Interviewer: The target is a GIY-YIG nuclease family protein from Eggerthellaceae: MQTDRRKELRDAYKSRRPDMGVVELRCTATGQHFLGITRDAAKELNSLRAKLNGGGHPNRPLQQLWSEHGENGFDFHVADTLEYENPEDVSADDLQALRDLLLAEDPEACKIWK

The starting antibody Fv is: VH: QVQLVQSGAEVKKPGASVKVSCKAFGYDFTDYLIHWVRQAPGQGLEWVGWIYPLINFTRYAQKFQGRVTMTRDTSISTAYMELSRLRSDDTAVYYCARSLGPTPLLGLDYWGQGTMVTVSS VL: DIQMTQSPSSVSASVGDRVTIACQASQSVLDYLNWYQQRPGKAPQLLIYKASSLASGVPSRFSGSGSGTDFTLTINSLQPEDFATYYCQQASDKRSTFGGGTKLEIK

The two are predicted to dock like this:
């Protein structure tokens, strides 16, 4: 009983299909927004939150906005994703093409990394 | 030298689906968005959506969301638009058109010849 | 959706005339506004992109101006081949919208 449940949780984690695509951080007070590619959107959003709270994010304008407005001053979400059958079919170049497409649609947006 | 060549006219009954093809010549098919635009007889232009062939990424007009599917086959430089649950007011000429580069913000510099889709009972 | 209004819906003019066609957006589209010419029975052709940039091969008698919500297409010294229908198109958001068209007829 207990053993079967733990196996189910491990199998679900190993077989999960993370969202691959672009995440967005938006400062609600200023409207400034930042786009970044990811192979796992949920993990990336959590990692970004942790890094920004720690003060160590290398994007200085983004880190400054985060320090000024706080975590509650930002919206975090998945901007868009790419469909895939096998995760290895999605390259870093594909993800960059999607991000660049979204940046082109939104002239006020910046990159999260660099 | 750039050319978009579309499939032939279609006559359909209400409730059916239609799939229109658009074959690209004279450029790298994956470097440019392909838009689909329709024009009902005697009417203006109506944007249906676009596909970015490089990454198989699409965006549709709200009106068509759930009824339109845009796909492509990069091995033959061909884009497709499928419209389902057809009604008489879907009767139109359907054009494919190429964007100026990999962005929806610039104009559509080359157009296909158009495909007439007639939906009648 | 952003609404695009063109005016006039039709205009009559003579060869050699100067014609202006207006296009108004329901909200700012910045300068992401394109113009097309469509001759009867033919597909549209791009004239102007990004409000004022001439497309390749388009004669310099065509010009575009404006930003935000108000845009103008100007045709100087009309030629016989310019009698057609003209459309504006906004491209500023995730979805595009065309204006209703302006038919330019020979007087």
């Amino acid at each position: 009983m207990q053993t079967d449940r733990r196996k189910e949780l491990r199998d679900a984690y190993k077989s999960r299909r993370p969202d691959m695509g672009v995440v967005e951080l938006r400062c609600t007070a200023t409207g400034q927004h930042f786009l970044g590619i990811t192979r796992d959107a949920a993990k990336e959003l959590n990692s970004l939150r942790a890094k920004l709270n720690g003060g160590g994010h290398p994007n200085r304008p983004l880190q400054q906005l985060w320090s000024e407005h706080g975590e509650n001053g930002f919206d975090f979400h998945v901007a868009d994703t790419l469909e895939y059958e096998n995760p290895e079919d999605v390259s870093a170049d594909d993800l960059q093409a999607l991000r660049d497409l979204l940046l082109a649609e939104d002239p006020e947006a910046c990159k999260i990394w660099k | 030298q750039v050319q978009l060549v579309q499939s032939g006219a279609e006559v359909k009954k209400p409730g059916a689906s239609v799939k229109v093809s658009c074959k690209a010549f004279g450029y790298d098919f994956t470097d440019y968005l392909i838009h689909w635009v329709r024009q009902a007889p005697g009417q203006g232009l109506e944007w249906v959506g676009w596909i970015y062939p490089l990454i198989n990424f699409t965006r549709y007009a709200q009106k068509f969301q759930g009824r339109v599917t845009m796909t492509r086959d990069t091995s033959i430089s061909t884009a497709y638009m499928e419209l389902s649950r057809l009604r008489s007011d879907d009767t139109a000429v359907y054009y494919c058109a190429r964007s100026l580069g990999p962005t929806p913000l610039l104009g559509l510099d080359y157009w296909g010849q158009g495909t007439m889709v007639t939906v009648s009972s | 959706d952003i609404q695009m209004t063109q005016s006039p819906s039709s205009v009559s003019a003579s060869v050699g005339d100067r014609v202006t066609i207006a296009c108004q957006a329901s909200q700012s589209v910045l300068d992401y506004l394109n113009w097309y010419q469509q001759r009867p029975g033919k597909a549209p052709q791009l004239l102007i992109y990004k409000a004022s940039s001439l497309a390749s091969g388009v004669p310099s008698r065509f010009s575009g101006s404006g930003s935000g919500t108000d845009f103008t297409l100007t045709i100087n010294s009309l030629q016989p081949e310019d009698f057609a229908t003209y459309y504006c198109q906004q491209a500023s958001d995730k979805r595009s919208t065309f204006g209703g068209g302006t038919k330019l007829e020979i007087k």

Where does it sit?

Designer: Against a helical stretch of the target around Leu101, flanked by the acidic Asp80 and Glu105. Antibody residues carry H: or L: for heavy or light chain, numbered sequentially along each; target residues have no prefix. Every structure and effect here comes from computer prediction, not measurement.

Interviewer: H:Phe57 lies against Asp80, Leu98 and Leu101. Does H:Phe57Thr improve recognition?

Designer: No, predicted recognition worsens sharply. The mutant cannot be placed reliably, probably because small, polar threonine cannot cover the leucines as the ring does.

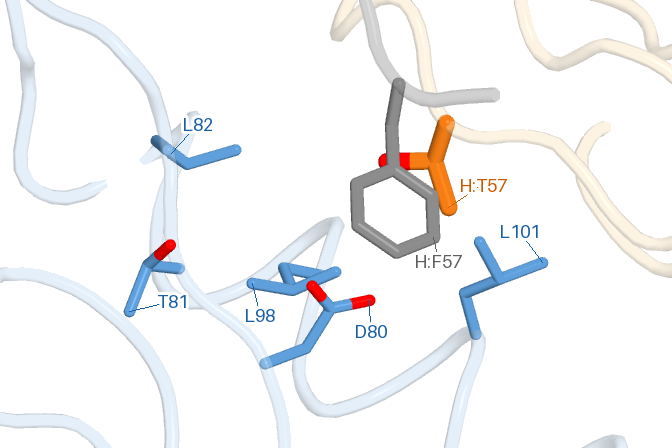
H:Phe57Thr near Asp80, Leu98 and Leu101, with the old side chain gray, the new one orange and target residues blue. Each close-up shows one of several predicted models, with close polar atoms joined by dashes; the text counts only contacts that most of the models share.

Interviewer: H:Tyr52 grazes Ala97 and Leu101. How does H:Tyr52Ile affect the bound state?

Designer: The modelled complex is greatly destabilised, with no dependable arrangement. Despite its light contact, the flat ring may fill space that branched isoleucine cannot.

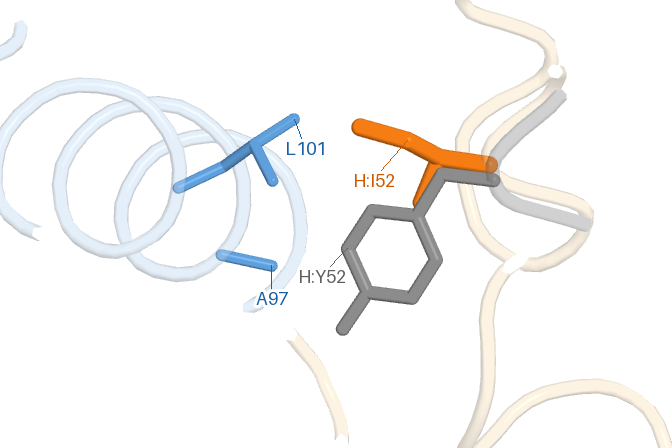
H:Tyr52Ile, overlaid on the template's pose, beside Ala97 and Leu101.

Interviewer: What affinity change is expected for H:Tyr52Arg, at the same spot?

Designer: A large predicted decrease, again with uncertain placement. Charge probably suits this nonpolar patch poorly, and both swaps suggest the ring itself matters.

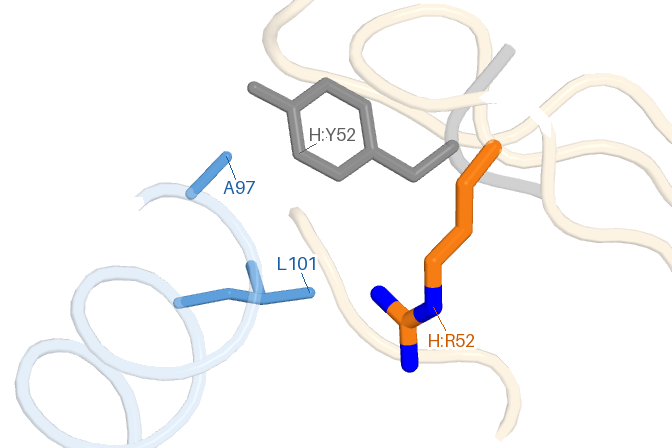
H:Tyr52Arg beside Ala97 and Leu101.

Interviewer: H:Leu33 rests on Leu101. Does H:Leu33Met improve recognition?

Designer: No, predicted recognition worsens, and the docking becomes uncertain. Methionine is also hydrophobic, so leucine's branched, less flexible shape may be what counts.

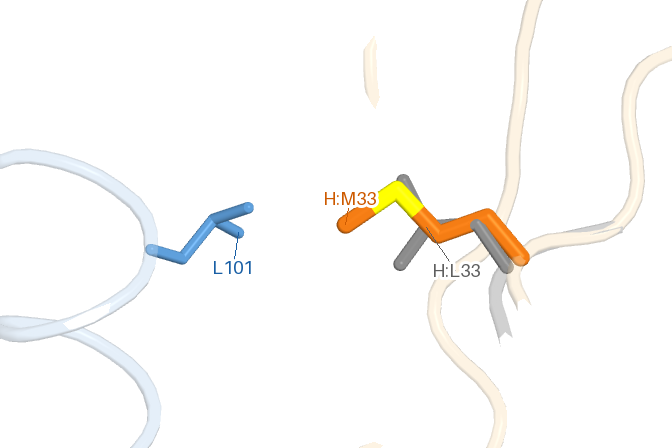
H:Leu33Met beside Leu101.

Interviewer: Back to the ring over Asp80, Leu98 and Leu101: what does H:Phe57Val do to the bound state?

Designer: It strongly destabilises the predicted complex, leaving no trustworthy pose. Valine is nonpolar yet suffers like threonine, which points to lost size and reach.

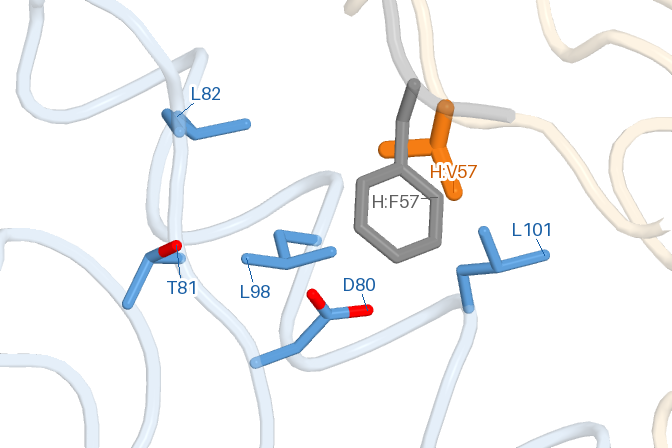
H:Phe57Val near Asp80, Leu98 and Leu101.

Interviewer: H:Ile55 nestles among Leu82, Asp94, Ala97 and Leu98. What happens to affinity with H:Ile55Asn?

Designer: A steep drop is expected. No clear pose emerges; a polar amide would probably shed water here without finding enough hydrogen bonds in return.

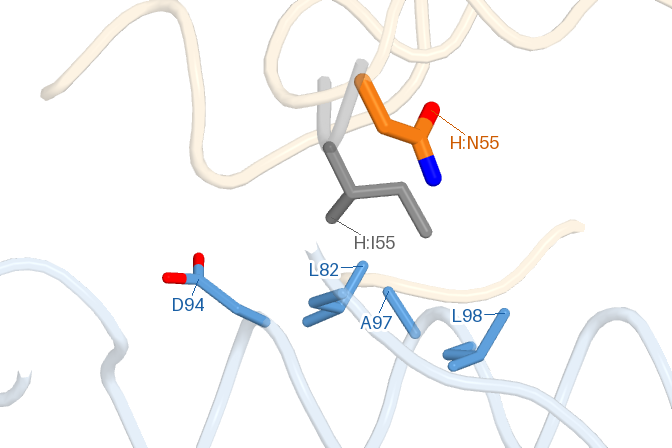
H:Ile55Asn among Leu82, Asp94, Ala97 and Leu98.

Interviewer: L:Ser53 makes no lasting contact with the target. Does L:Ser53Thr improve recognition?

Designer: No, predicted recognition is essentially unaffected. Threonine does not engage the target either, and the starting design remains our template.

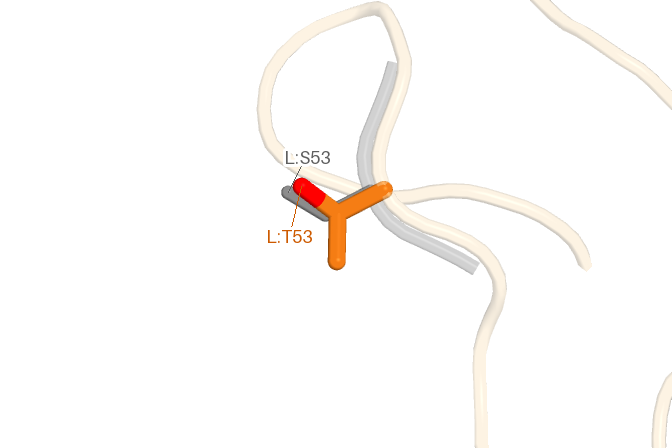
L:Ser53Thr, with the template overlaid on the mutant's pose and no target residue close enough to draw.

Interviewer: How does H:Ile55Val, in that niche between Leu82 and the helix, affect the bound state?

Designer: The computed complex is greatly destabilised, and its geometry is unclear. Valine is just one carbon smaller, so the niche seems to demand a close fit as well as hydrophobicity.

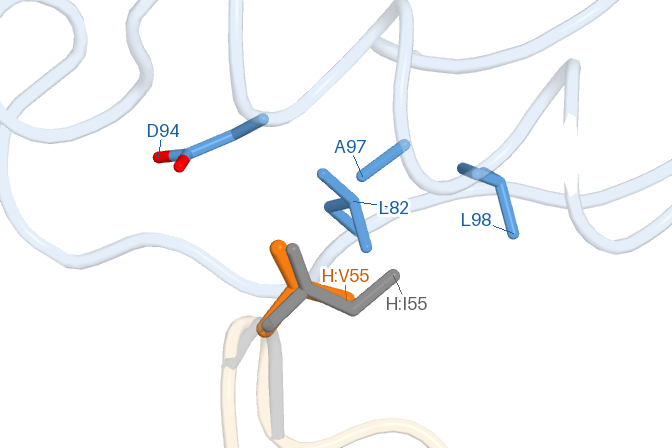
H:Ile55Val, overlaid on the template's pose, among Leu82, Asp94, Ala97 and Leu98.

Interviewer: L:Tyr32 brushes Pro107. What is the expected affinity change for L:Tyr32Arg?

Designer: A predicted increase, and this mutant becomes the template. Arginine lies against Pro107 and hydrogen-bonds to the backbone of Ala104 and Glu105. Its reach and hydrogen-bond donors probably suit carbonyls exposed near the helix end.

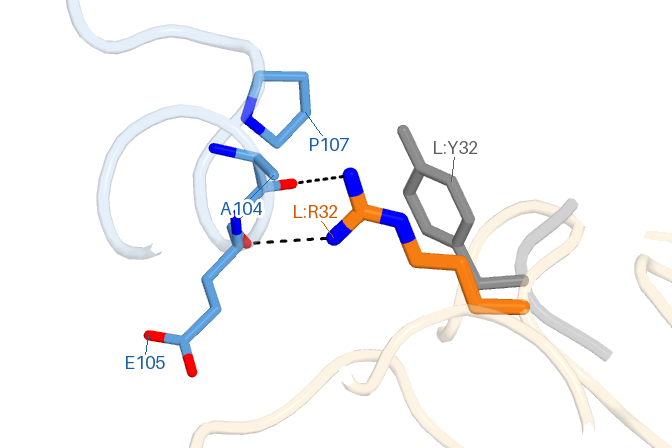
L:Tyr32Arg beside Ala104, Glu105 and Pro107.

Interviewer: H:Leu105 presses against the target's Ala104 and Glu105. Does H:Leu105Glu improve recognition?

Designer: Yes, predicted recognition improves greatly, and the swap joins the template. Glutamate only skims Ala104, while H:Thr103 now settles against that alanine and L:Arg32 loses its bond to the Glu105 backbone. Removing leucine may let the loop sit better.

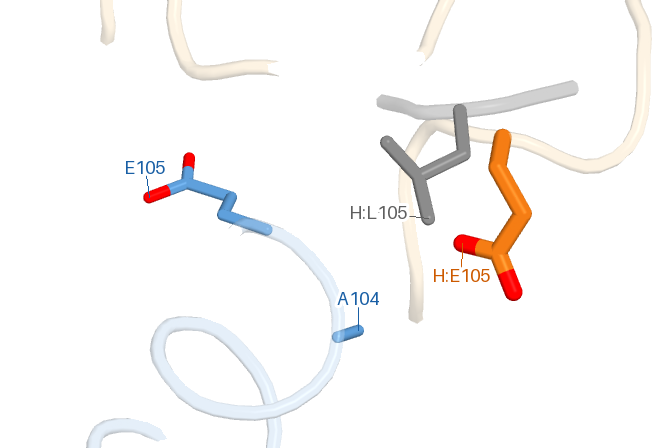
H:Leu105Glu beside the target's Ala104 and Glu105.

Interviewer: L:Arg32 still holds the Ala104 backbone and meets Pro107. What does L:Arg32Leu do to the bound state?

Designer: It severely destabilises the modelled complex. Leucine keeps no consistent contact, presumably because its side chain is shorter and cannot donate hydrogen bonds.

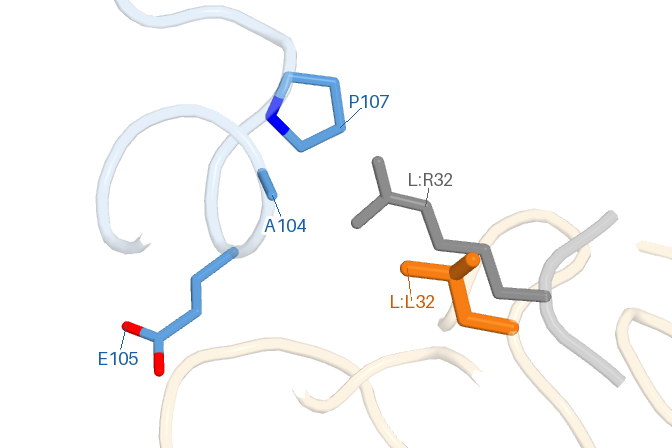
L:Arg32Leu near Ala104, Glu105 and Pro107.

Interviewer: L:Lys94 just reaches Glu105. How should affinity change with L:Lys94Arg?

Designer: A large decrease is predicted. Arginine forms salt bridges with Asp80 and Glu105 and leans on Leu102 and Glu105, while L:Arg32 regains its Glu105 backbone bond. However, H:Arg59 loses its salt bridge to Glu105. The newcomer may compete with it, so added contacts need not help.

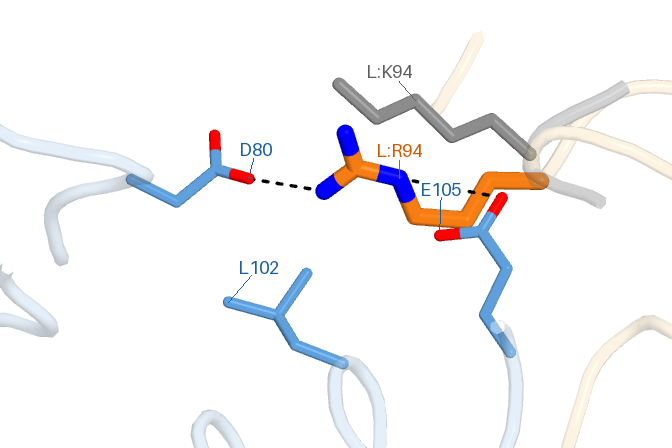
L:Lys94Arg near Asp80, Leu102 and Glu105.

Interviewer: L:Ser92 has only slight contact with Glu105. Does L:Ser92Ala improve recognition?

Designer: No, predicted recognition hardly changes, so serine stays. Alanine makes the same faint contact, suggesting the hydroxyl contributes little.

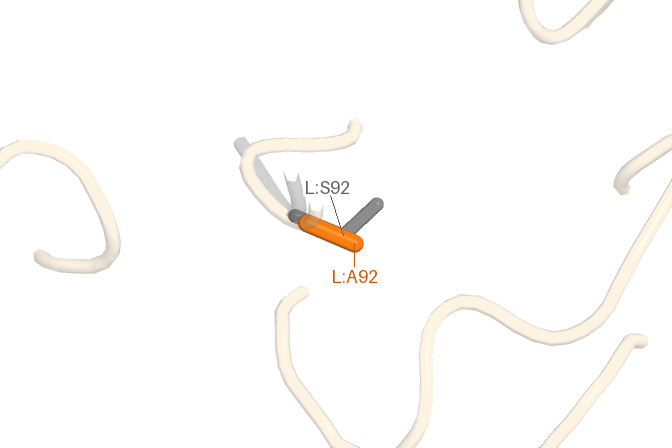
L:Ser92Ala, with no target residue close enough to draw.

Interviewer: Returning to the arginine on Ala104 and Pro107, how does L:Arg32Trp affect the bound state?

Designer: The predicted complex is much less stable. Tryptophan lies against Glu105 and Pro107, but the backbone hydrogen bond is gone. As with tyrosine and leucine, bulk apparently cannot substitute for it.

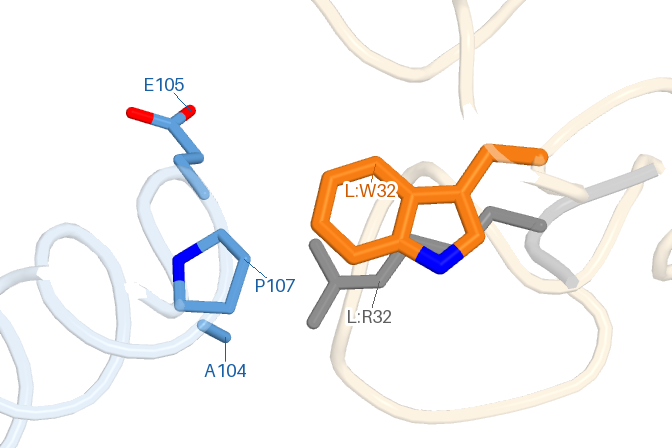
L:Arg32Trp beside Ala104, Glu105 and Pro107.

Interviewer: L:Asp93 grazes Glu105. What affinity change is expected for L:Asp93Gly?

Designer: A predicted increase, so the template takes glycine. The contact stays marginal and does not explain the gain. Less repulsion from Glu105 or a freer loop backbone might.

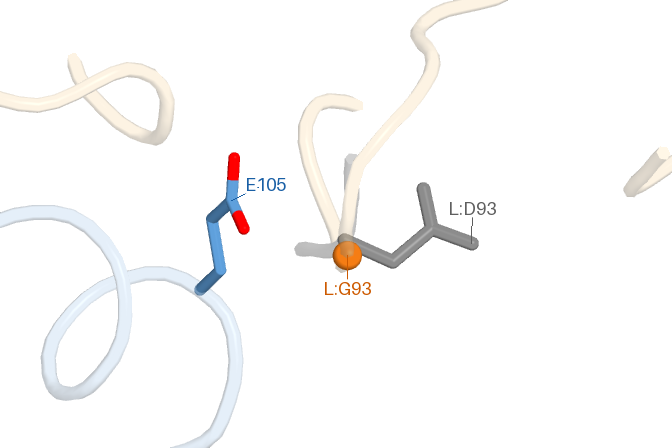
L:Asp93Gly near Glu105.

Interviewer: H:Trp50 sits against Leu101. Does H:Trp50Ile improve recognition?

Designer: No, predicted recognition worsens. Isoleucine loses regular contact with the target. L:Arg32 picks up the Glu105 backbone and L:Lys94 forms a salt bridge with Asp80, but these apparently cannot replace the broad ring on Leu101.

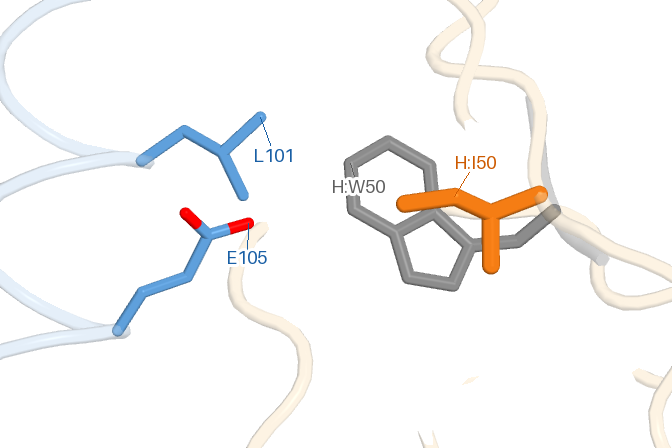
H:Trp50Ile near Leu101 and Glu105.

Interviewer: H:Glu105 skims Ala104. What does H:Glu105Val do to the bound state?

Designer: Its computed stability is about the same, so glutamate stays. Valine also just reaches Ala104. H:Tyr52 closes onto Leu101 and L:Arg32 bonds to the target's Glu105 backbone, while H:Thr103 loses its hold on Ala104. The earlier gain here probably owes more to removing leucine than to adding charge.

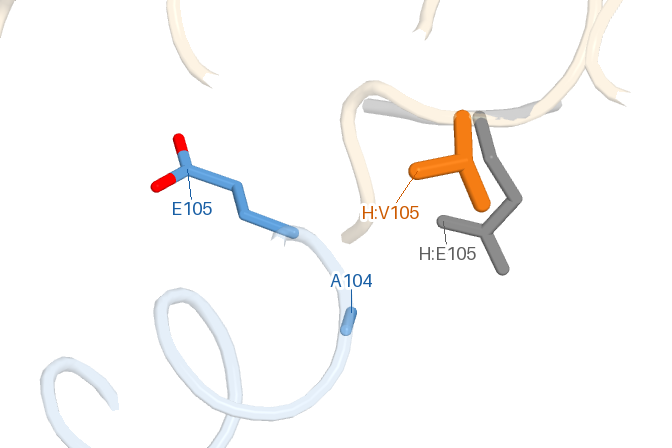
H:Glu105Val beside the target's Ala104 and Glu105.

Interviewer: Which design ranks highest overall?

Designer: The one combining L:Tyr32Arg, H:Leu105Glu and L:Asp93Gly, whose confidently predicted interface ranks far above the start: VH: QVQLVQSGAEVKKPGASVKVSCKAFGYDFTDYLIHWVRQAPGQGLEWVGWIYPLINFTRYAQKFQGRVTMTRDTSISTAYMELSRLRSDDTAVYYCARSLGPTPELGLDYWGQGTMVTVSS VL: DIQMTQSPSSVSASVGDRVTIACQASQSVLDRLNWYQQRPGKAPQLLIYKASSLASGVPSRFSGSGSGTDFTLTINSLQPEDFATYYCQQASGKRSTFGGGTKLEIK

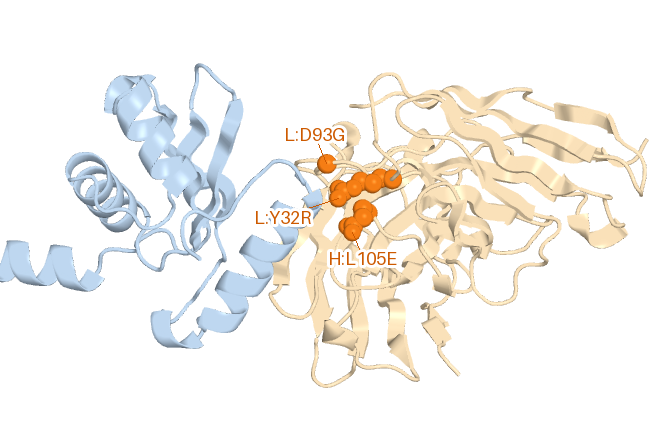
The final complex, with the target pale blue, the antibody pale orange and side chains that differ from the start as orange spheres.

Interviewer: So what does this target want from a binder?

Designer: The predictions favour a closely fitted hydrophobic cover over Leu82, Ala97, Leu98 and Leu101. That means the aromatic rings of H:Trp50, H:Tyr52 and H:Phe57, the full side chain of H:Ile55, and H:Leu33 kept alongside. H:Thr103, H:Pro104 and L:Leu30 extend the contact along the helix to Pro107, though no swap tests them.

Around that core, they favour L:Arg32 donating a hydrogen bond to the Ala104 backbone, and apparently an undisturbed H:Arg59 pairing with Asp80 and Glu105. Glutamate or valine is preferred to leucine at H:105, and glycine to aspartate at L:93, while the small swaps at L:53 and L:92 matter little.

They argue against shrinking the core side chains or making them polar, putting hydrophobic bulk at L:32, and introducing an arginine at L:94 beside acids that already have a partner.